Biochemist: Which surface of the target, an HPt domain-containing protein from Eubacteriales, does this nanobody cover?

The target sequence: MSRITDELSKYGCDMNTTLERFLGDEDFYEKCLIEMLGDSSFRELGEALEQKNVKAAFESAHTLKGLAANMGLDSMLDIVVELVEPLRNGMIDGLSPTYERLIAEKKTYDNIVNG

The starting nanobody: ELQLVESGGGLVQAGGSLTVSCAASGFIDSIDIMGWSRQAPGKERELVAAIFFSDILHYADTVKGRFTISRDNAKNTLYLQMNSLKPEDTAMYYCAARVLRDRAGRLIPVLYWGQGTQVTVSG

Co-folded model of the target and the binder:
């Protein structure tokens, strides 16, 4: 088990199930993870929340939900769902604290990858 | 629901080249990973090459520089171009695809495999 996979498992991710979806290959998964953690939707979501642009915020949050689920980042997925549901209903006020939690969680995963 | 059909296998001499193909049909709208694995007699199946939809490419160390994975999205076909073939490349080559969502749109990733195509490298 690679360092990154081991650290993700210790952080609570179900890496056995996740790696099966990446053809059982840790190196392939890690390449995908690095690319997905660099996705512009993390920044774009923050910008949309500042601008009170509900449509753009929802689109970015929905992208991040798929990303977190695809990569098996369960703690990130939980936070993103807290953003997606209000935004789906057109509610954008008061989401900045949740966005800050998302960015802090992203930084945790960034640190695991960069280690 | 997703069907993968490999073709293009055969007998080739060492140093030769061969291209294998994998045609995907059925529920293809949510495929986000495609790849090739191989299994030689008495060995475990191993990943050869894979492609993620954003064009992230991955190759096993044993094939880097000799094999090229590519896909034709219009034909929903995955290719593996194999150059400088060695007897050690002799194996059954399997196509794999991951479907990210089911027909109901639920995020339940499923990995599908083809039945395989035999590549035999003599010499």
């Amino acid at each position: 088990m690679s360092r990154i996979t081991d650290e993700l498992s210790k952080y609570g991710c179900d890496m056995n199930t996740t790696l099966e979806r990446f053809l059982g290959d840790e190196d392939f998964y890690e390449k995908c993870l690095i690319e997905m953690l660099g996705d512009s939707s993390f920044r774009e979501l923050g910008e949309a929340l500042e601008q009170k642009n509900v449509k753009a915020a929802f689109e970015s949050a929905h992208t991040l939900k798929g990303l977190a689920a695809n990569m098996g980042l369960d703690s990130m997925l939980d936070i993103v769902v807290e953003l997606v549901e209000p935004l789906r209903n057109g509610m954008i006020d008061g989401l900045s604290p949740t966005y800050e939690r998302l960015i802090a969680e992203k930084k945790t995963y960034d640190n695991i990858v960069n280690g | 629901e997703l069907q993968l059909v490999e073709s293009g296998g055969g007998l080739v001499q060492a140093g030769g080249s061969l291209t294998v193909s994998c045609a995907a049909s059925g529920f293809i709208d949510s495929i986000d990973i495609m790849g090739w694995s191989r299994q030689a007699p008495g060995k475990e199946r191993e990943l050869v090459a894979a492609i993620f939809f954003s064009d992230i490419l991955h190759y096993a160390d044993t094939v880097k520089g000799r094999f090229t994975i590519s896909r034709d999205n219009a034909k929903n076909t995955l290719y593996l171009q194999m150059n400088s073939l060695k007897p050690e490349d002799t194996a059954m080559y399997y196509c794999a695809a991951r479907v990210l969502r089911d027909r109901a749109g639920r995020l339940i990733p499923v990995l599908y495999w083809g039945q395989g195509t035999q590549v035999t490298v003599s010499g």

Structural biologist: A mostly helical face, with hydrophobic F22, L23 and F28 alongside polar R21, D25, K31 and N70. Numbering is sequential in each chain, without an antibody scheme. Every structure and effect on binding here comes from computation rather than experiment.

Biochemist: With the starting nanobody as the incumbent, what do D32→N and A96→W do?

Structural biologist: D32 in CDR1 grazes target N70, and A96 in CDR3 grazes target L23. The pair is predicted to impair binding. The variant cannot be placed reliably, so its contacts are unknown. Tryptophan may be too bulky, but either replacement could be responsible.

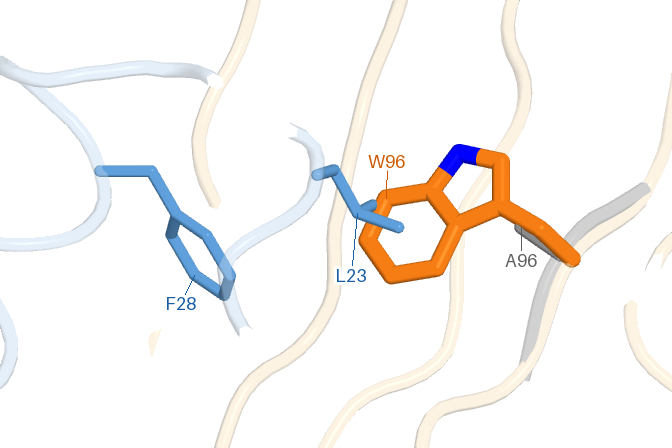
A96→W overlaid on the incumbent's pose near target L23 and F28, with the old side chain gray, the new orange and target residues blue. Only one of the repeated predictions is pictured each time, with dashes for its possible hydrogen bonds; the text counts only contacts that most of the models share.

Biochemist: What about I33→Q with L111→V?

Structural biologist: I33 in CDR1 rests against target F22, L23 and F28, while L111 in CDR3 also meets that leucine. This variant is predicted to be deleterious, and its pose is uncertain. A polar amide may suit this greasy patch poorly, though the shorter valine could also contribute.

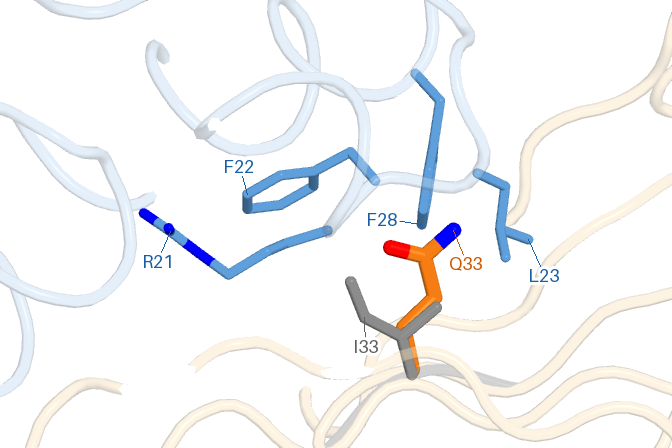
I33→Q overlaid near target R21, F22, L23 and F28.

Biochemist: And L100→R?

Structural biologist: L100 in CDR3 lies against target N70. Arginine is predicted to impair binding. No dependable pose emerges, but a long, charged side chain may fit badly where compact leucine sits.

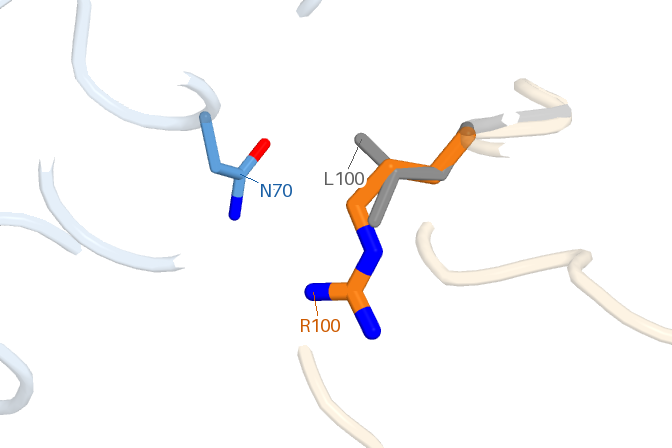
L100→R overlaid beside target N70.

Biochemist: How does F52→K fare?

Structural biologist: F52 in CDR2 contacts target F28, C32 and M36. The replacement is predicted to be deleterious. Its contacts are unresolved; plausibly, it sacrifices aromatic packing and puts a charge among nonpolar neighbours.

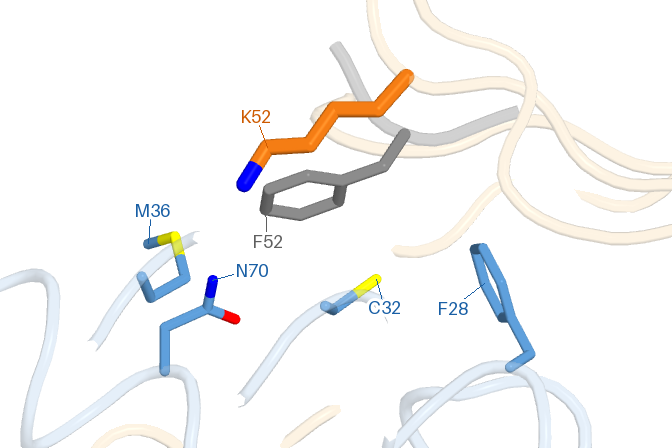
F52→K overlaid near target F28, C32, M36 and N70.

Biochemist: What happens with I56→T?

Structural biologist: I56 in CDR2 leans on target K31, C32 and E35. Threonine is predicted to impair binding, with no trustworthy placement. Lysine and glutamate have hydrocarbon stems, which a smaller, more polar residue may cover less well.

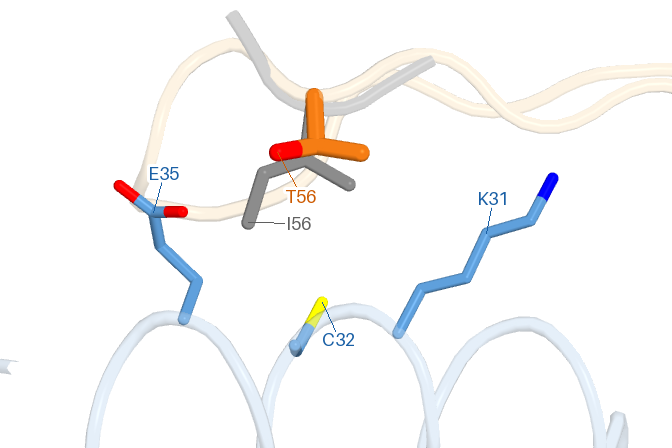
I56→T overlaid near target K31, C32 and E35.

Biochemist: And I33→V together with L107→N?

Structural biologist: I33 sits on the target's hydrophobic patch, and L107 in CDR3 touches target A69. The combination is predicted to be deleterious. Both replacements remove nonpolar surface, a possible cause, but the pose is doubtful and their effects are entangled.

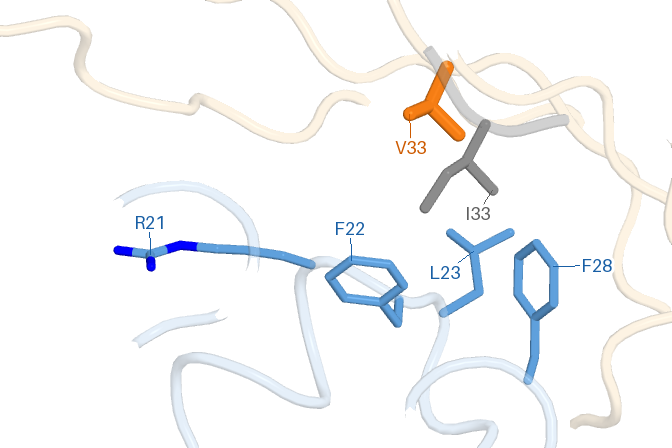
I33→V with target R21, F22, L23 and F28.

Biochemist: What does I33→M do?

Structural biologist: It replaces the same isoleucine against target F22, L23 and F28, and is predicted to impair binding. The geometry is uncertain, but hydrophobicity alone seems insufficient: flexible methionine lacks isoleucine's branched shape.

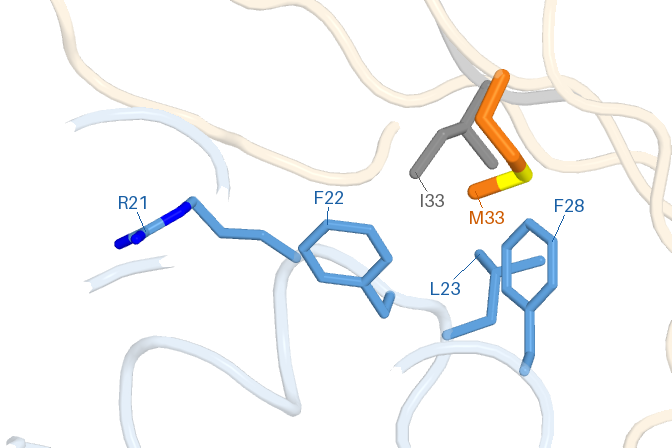
I33→M overlaid near target R21, F22, L23 and F28.

Biochemist: And I33→V by itself?

Structural biologist: Those same contacts are at stake, and valine alone is predicted to be deleterious, again without a reliable pose. It keeps the branch but loses a carbon. Alongside methionine, that suggests the patch needs both isoleucine's reach and its shape.

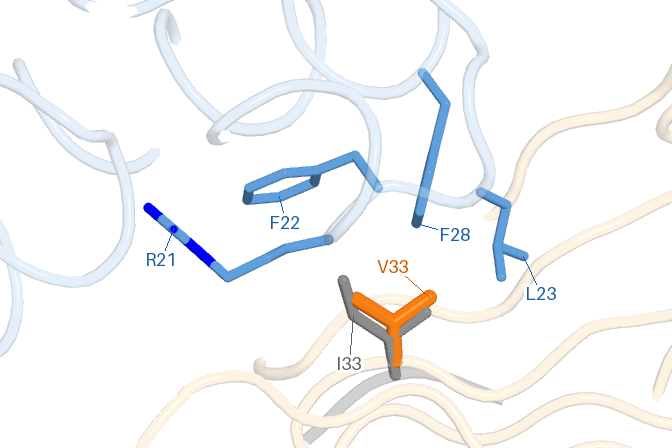
I33→V overlaid near target R21, F22, L23 and F28.

Biochemist: How about D32→I with H58→N?

Structural biologist: D32 only brushes target N70, whereas H58 in CDR2 hydrogen-bonds to target D25 and lies against D27 and F28. The variant is predicted to impair binding. Its contacts cannot be assigned. Asparagine may not reproduce the ring's combined bonding and packing, though D32→I could matter too.

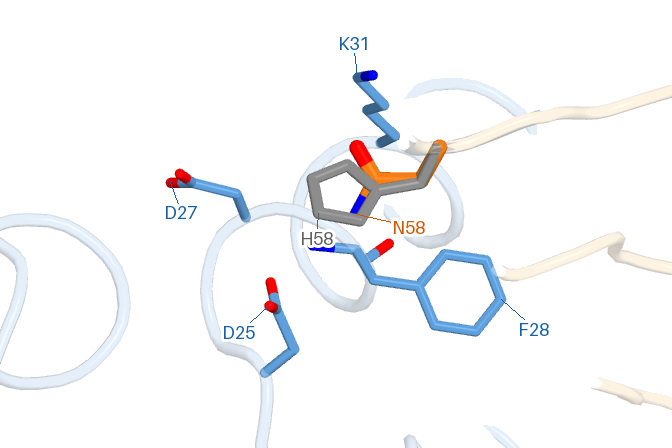
H58→N overlaid near target D25, D27, F28 and K31.

Biochemist: What of I33→W plus F52→W?

Structural biologist: The original residues share target F28 and between them reach F22, L23, C32 and M36. The double replacement is predicted to be deleterious. Two larger rings might crowd this area, although the pose is too uncertain to tell.

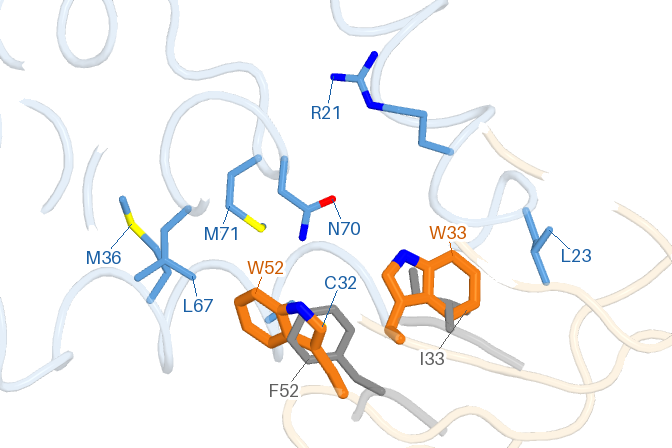
F52→W and I33→W with target R21, L23, C32, M36, L67, N70 and M71.

Biochemist: And G35→K with I51→Q?

Structural biologist: G35 in CDR1 has marginal contact with target L23, as does I51 in CDR2 with target F28. These replacements are predicted to impair binding, leaving no credible placement. Such faint contacts explain little; the nanobody's own packing may be disturbed.

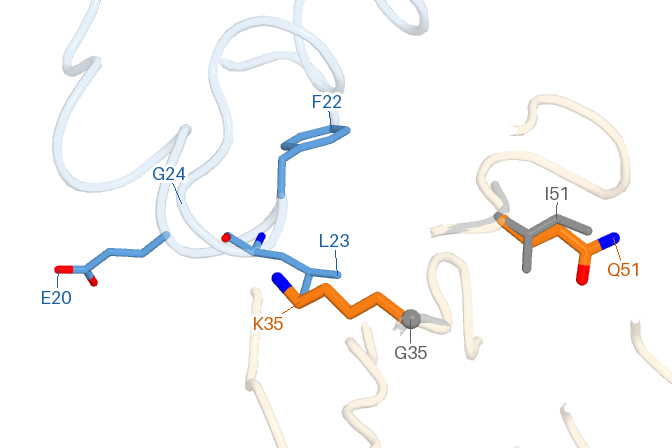
G35→K and I51→Q overlaid near target E20, F22, L23 and G24.

Biochemist: What does R98→L do?

Structural biologist: R98 in CDR3 hydrogen-bonds to target N70 and touches target F22 and R21, bringing two positive charges close. Leucine is predicted to be deleterious, so the starting design remains the incumbent. The pose is unsettled, but any relief from repulsion apparently fails to offset a lost hydrogen bond or an awkward fit.

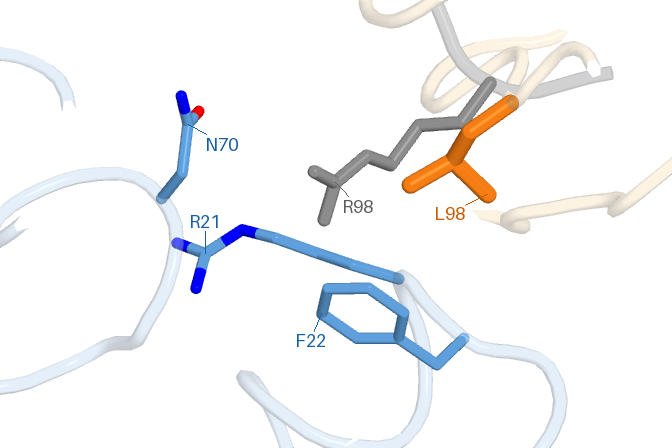
R98→L with target R21, F22 and N70.

Biochemist: And R98→T with I108→T?

Structural biologist: R98 has the contacts just described, while I108, also in CDR3, has no persistent target partner. This variant is predicted to improve binding greatly and becomes the incumbent. T98 only skims target R21 and N70, and T108 still lacks a steady contact. Binder F52 gains target F22 and M71 while losing M36, binder D32 settles against target N70, and binder L111 leaves target L23.

A small polar residue may relieve the repulsion and let its neighbours settle in a way leucine cannot. However, neither replacement appears alone, so the credit belongs to the pair.

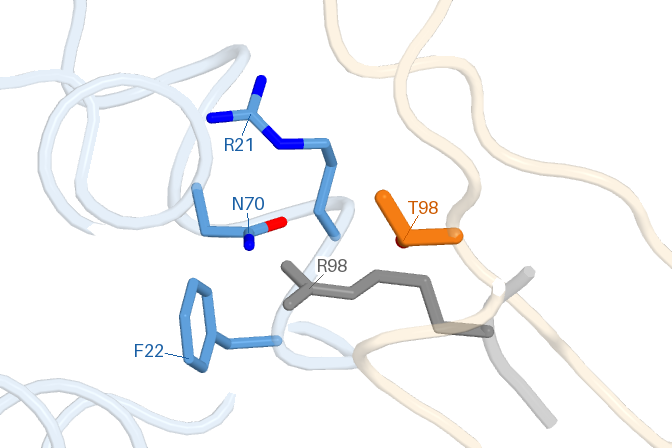
R98→T with target R21, F22 and N70.

Biochemist: On that background, what about R106→G?

Structural biologist: In the incumbent, R106 in CDR3 forms salt bridges with target D74 and D78 and touches L77. The replacement is predicted to be neutral and is not carried forward. Glycine holds no steady contact, and binder G105 loses its backbone hydrogen bond to target K65. The contacts don't explain this tolerance; perhaps the salt bridges scarcely repay the cost of displacing water.

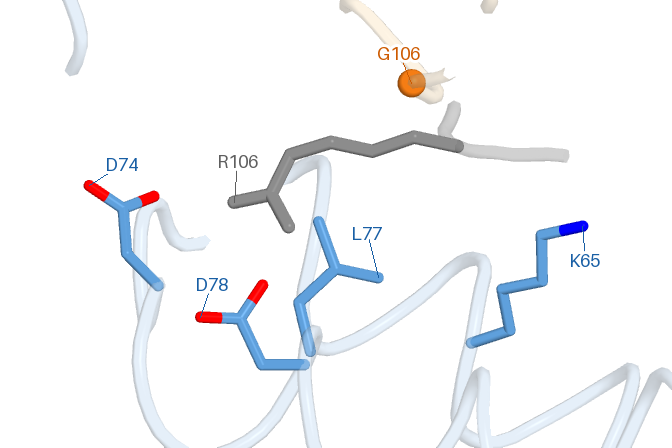
R106→G with target K65, D74, L77 and D78.

Biochemist: How does F53→G fare?

Structural biologist: F53 in CDR2 rests on target L67. Glycine is predicted to be beneficial, and the incumbent now includes it. G53 has no lasting target contact, and binder I56 loses target C32, so contacts alone don't account for the gain. Removing the ring or freeing the backbone may help neighbouring F52 sit better.

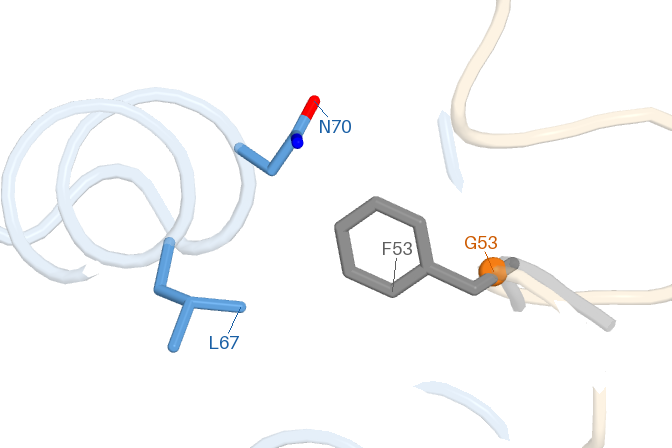
F53→G with target L67 and N70.

Biochemist: And D32→T with L107→S?

Structural biologist: D32 now lies against target N70 and hydrogen-bonds to it, while L107 touches target K65 and A69. Together the replacements are predicted to improve binding, and both are kept. T32 preserves both interactions with N70, S107 retains K65 but not A69, and binder I33 gains target R21. Threonine may supply the hydrogen bond without burying a charge, or serine may suit the lysine's surroundings; their contributions cannot be separated.

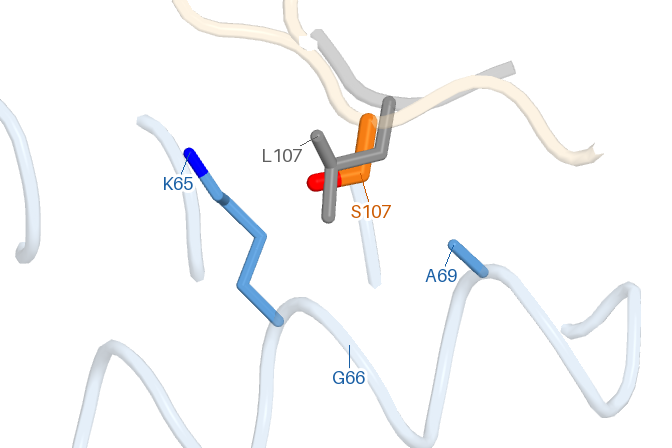
L107→S with target K65, G66 and A69.

Biochemist: Which design comes out best overall?

Structural biologist: The one carrying D32→T, F53→G, R98→T, L107→S and I108→T. Together they are predicted to improve binding greatly over the start, with a confidently modelled interface.

Its sequence: ELQLVESGGGLVQAGGSLTVSCAASGFIDSITIMGWSRQAPGKERELVAAIFGSDILHYADTVKGRFTISRDNAKNTLYLQMNSLKPEDTAMYYCAATVLRDRAGRSTPVLYWGQGTQVTVSG

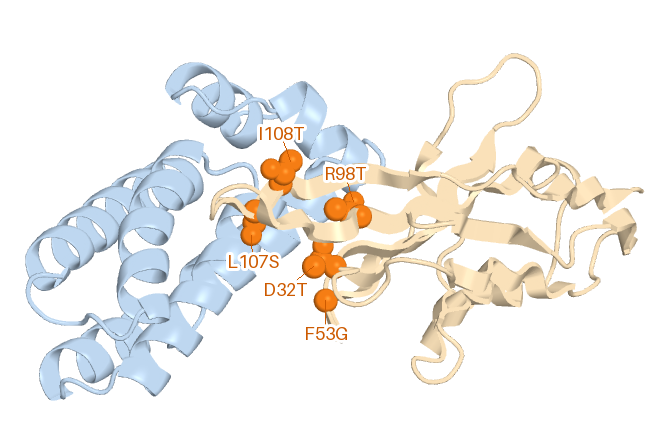
The final complex, with the target pale blue, the binder pale orange and side chains that differ from the start as orange spheres.

Biochemist: So what does this target want from a binder?

Structural biologist: The predictions favor a closely fitted hydrophobic centre: isoleucine at binder position 33 and phenylalanine at 52 against target F22 and F28, supported by binder L47 and A50. Beside it, they favor keeping nonpolar I56 along target K31 and E35, L100 against target N70, and probably H58 bonded to target D25.

Near target R21 and N70, they favor small, uncharged polar residues at binder positions 98 and 32, though that evidence comes from paired replacements, as it does for S107 and T108. Glycine is preferred to phenylalanine at binder position 53. CDR3 also makes salt bridges, D102 to target K65 and R106 to target D78, but R106 appears dispensable.

The predictions argue against lysine at binder position 52, arginine at 100, threonine at 56, leucine at 98, and even conservative reshaping of I33.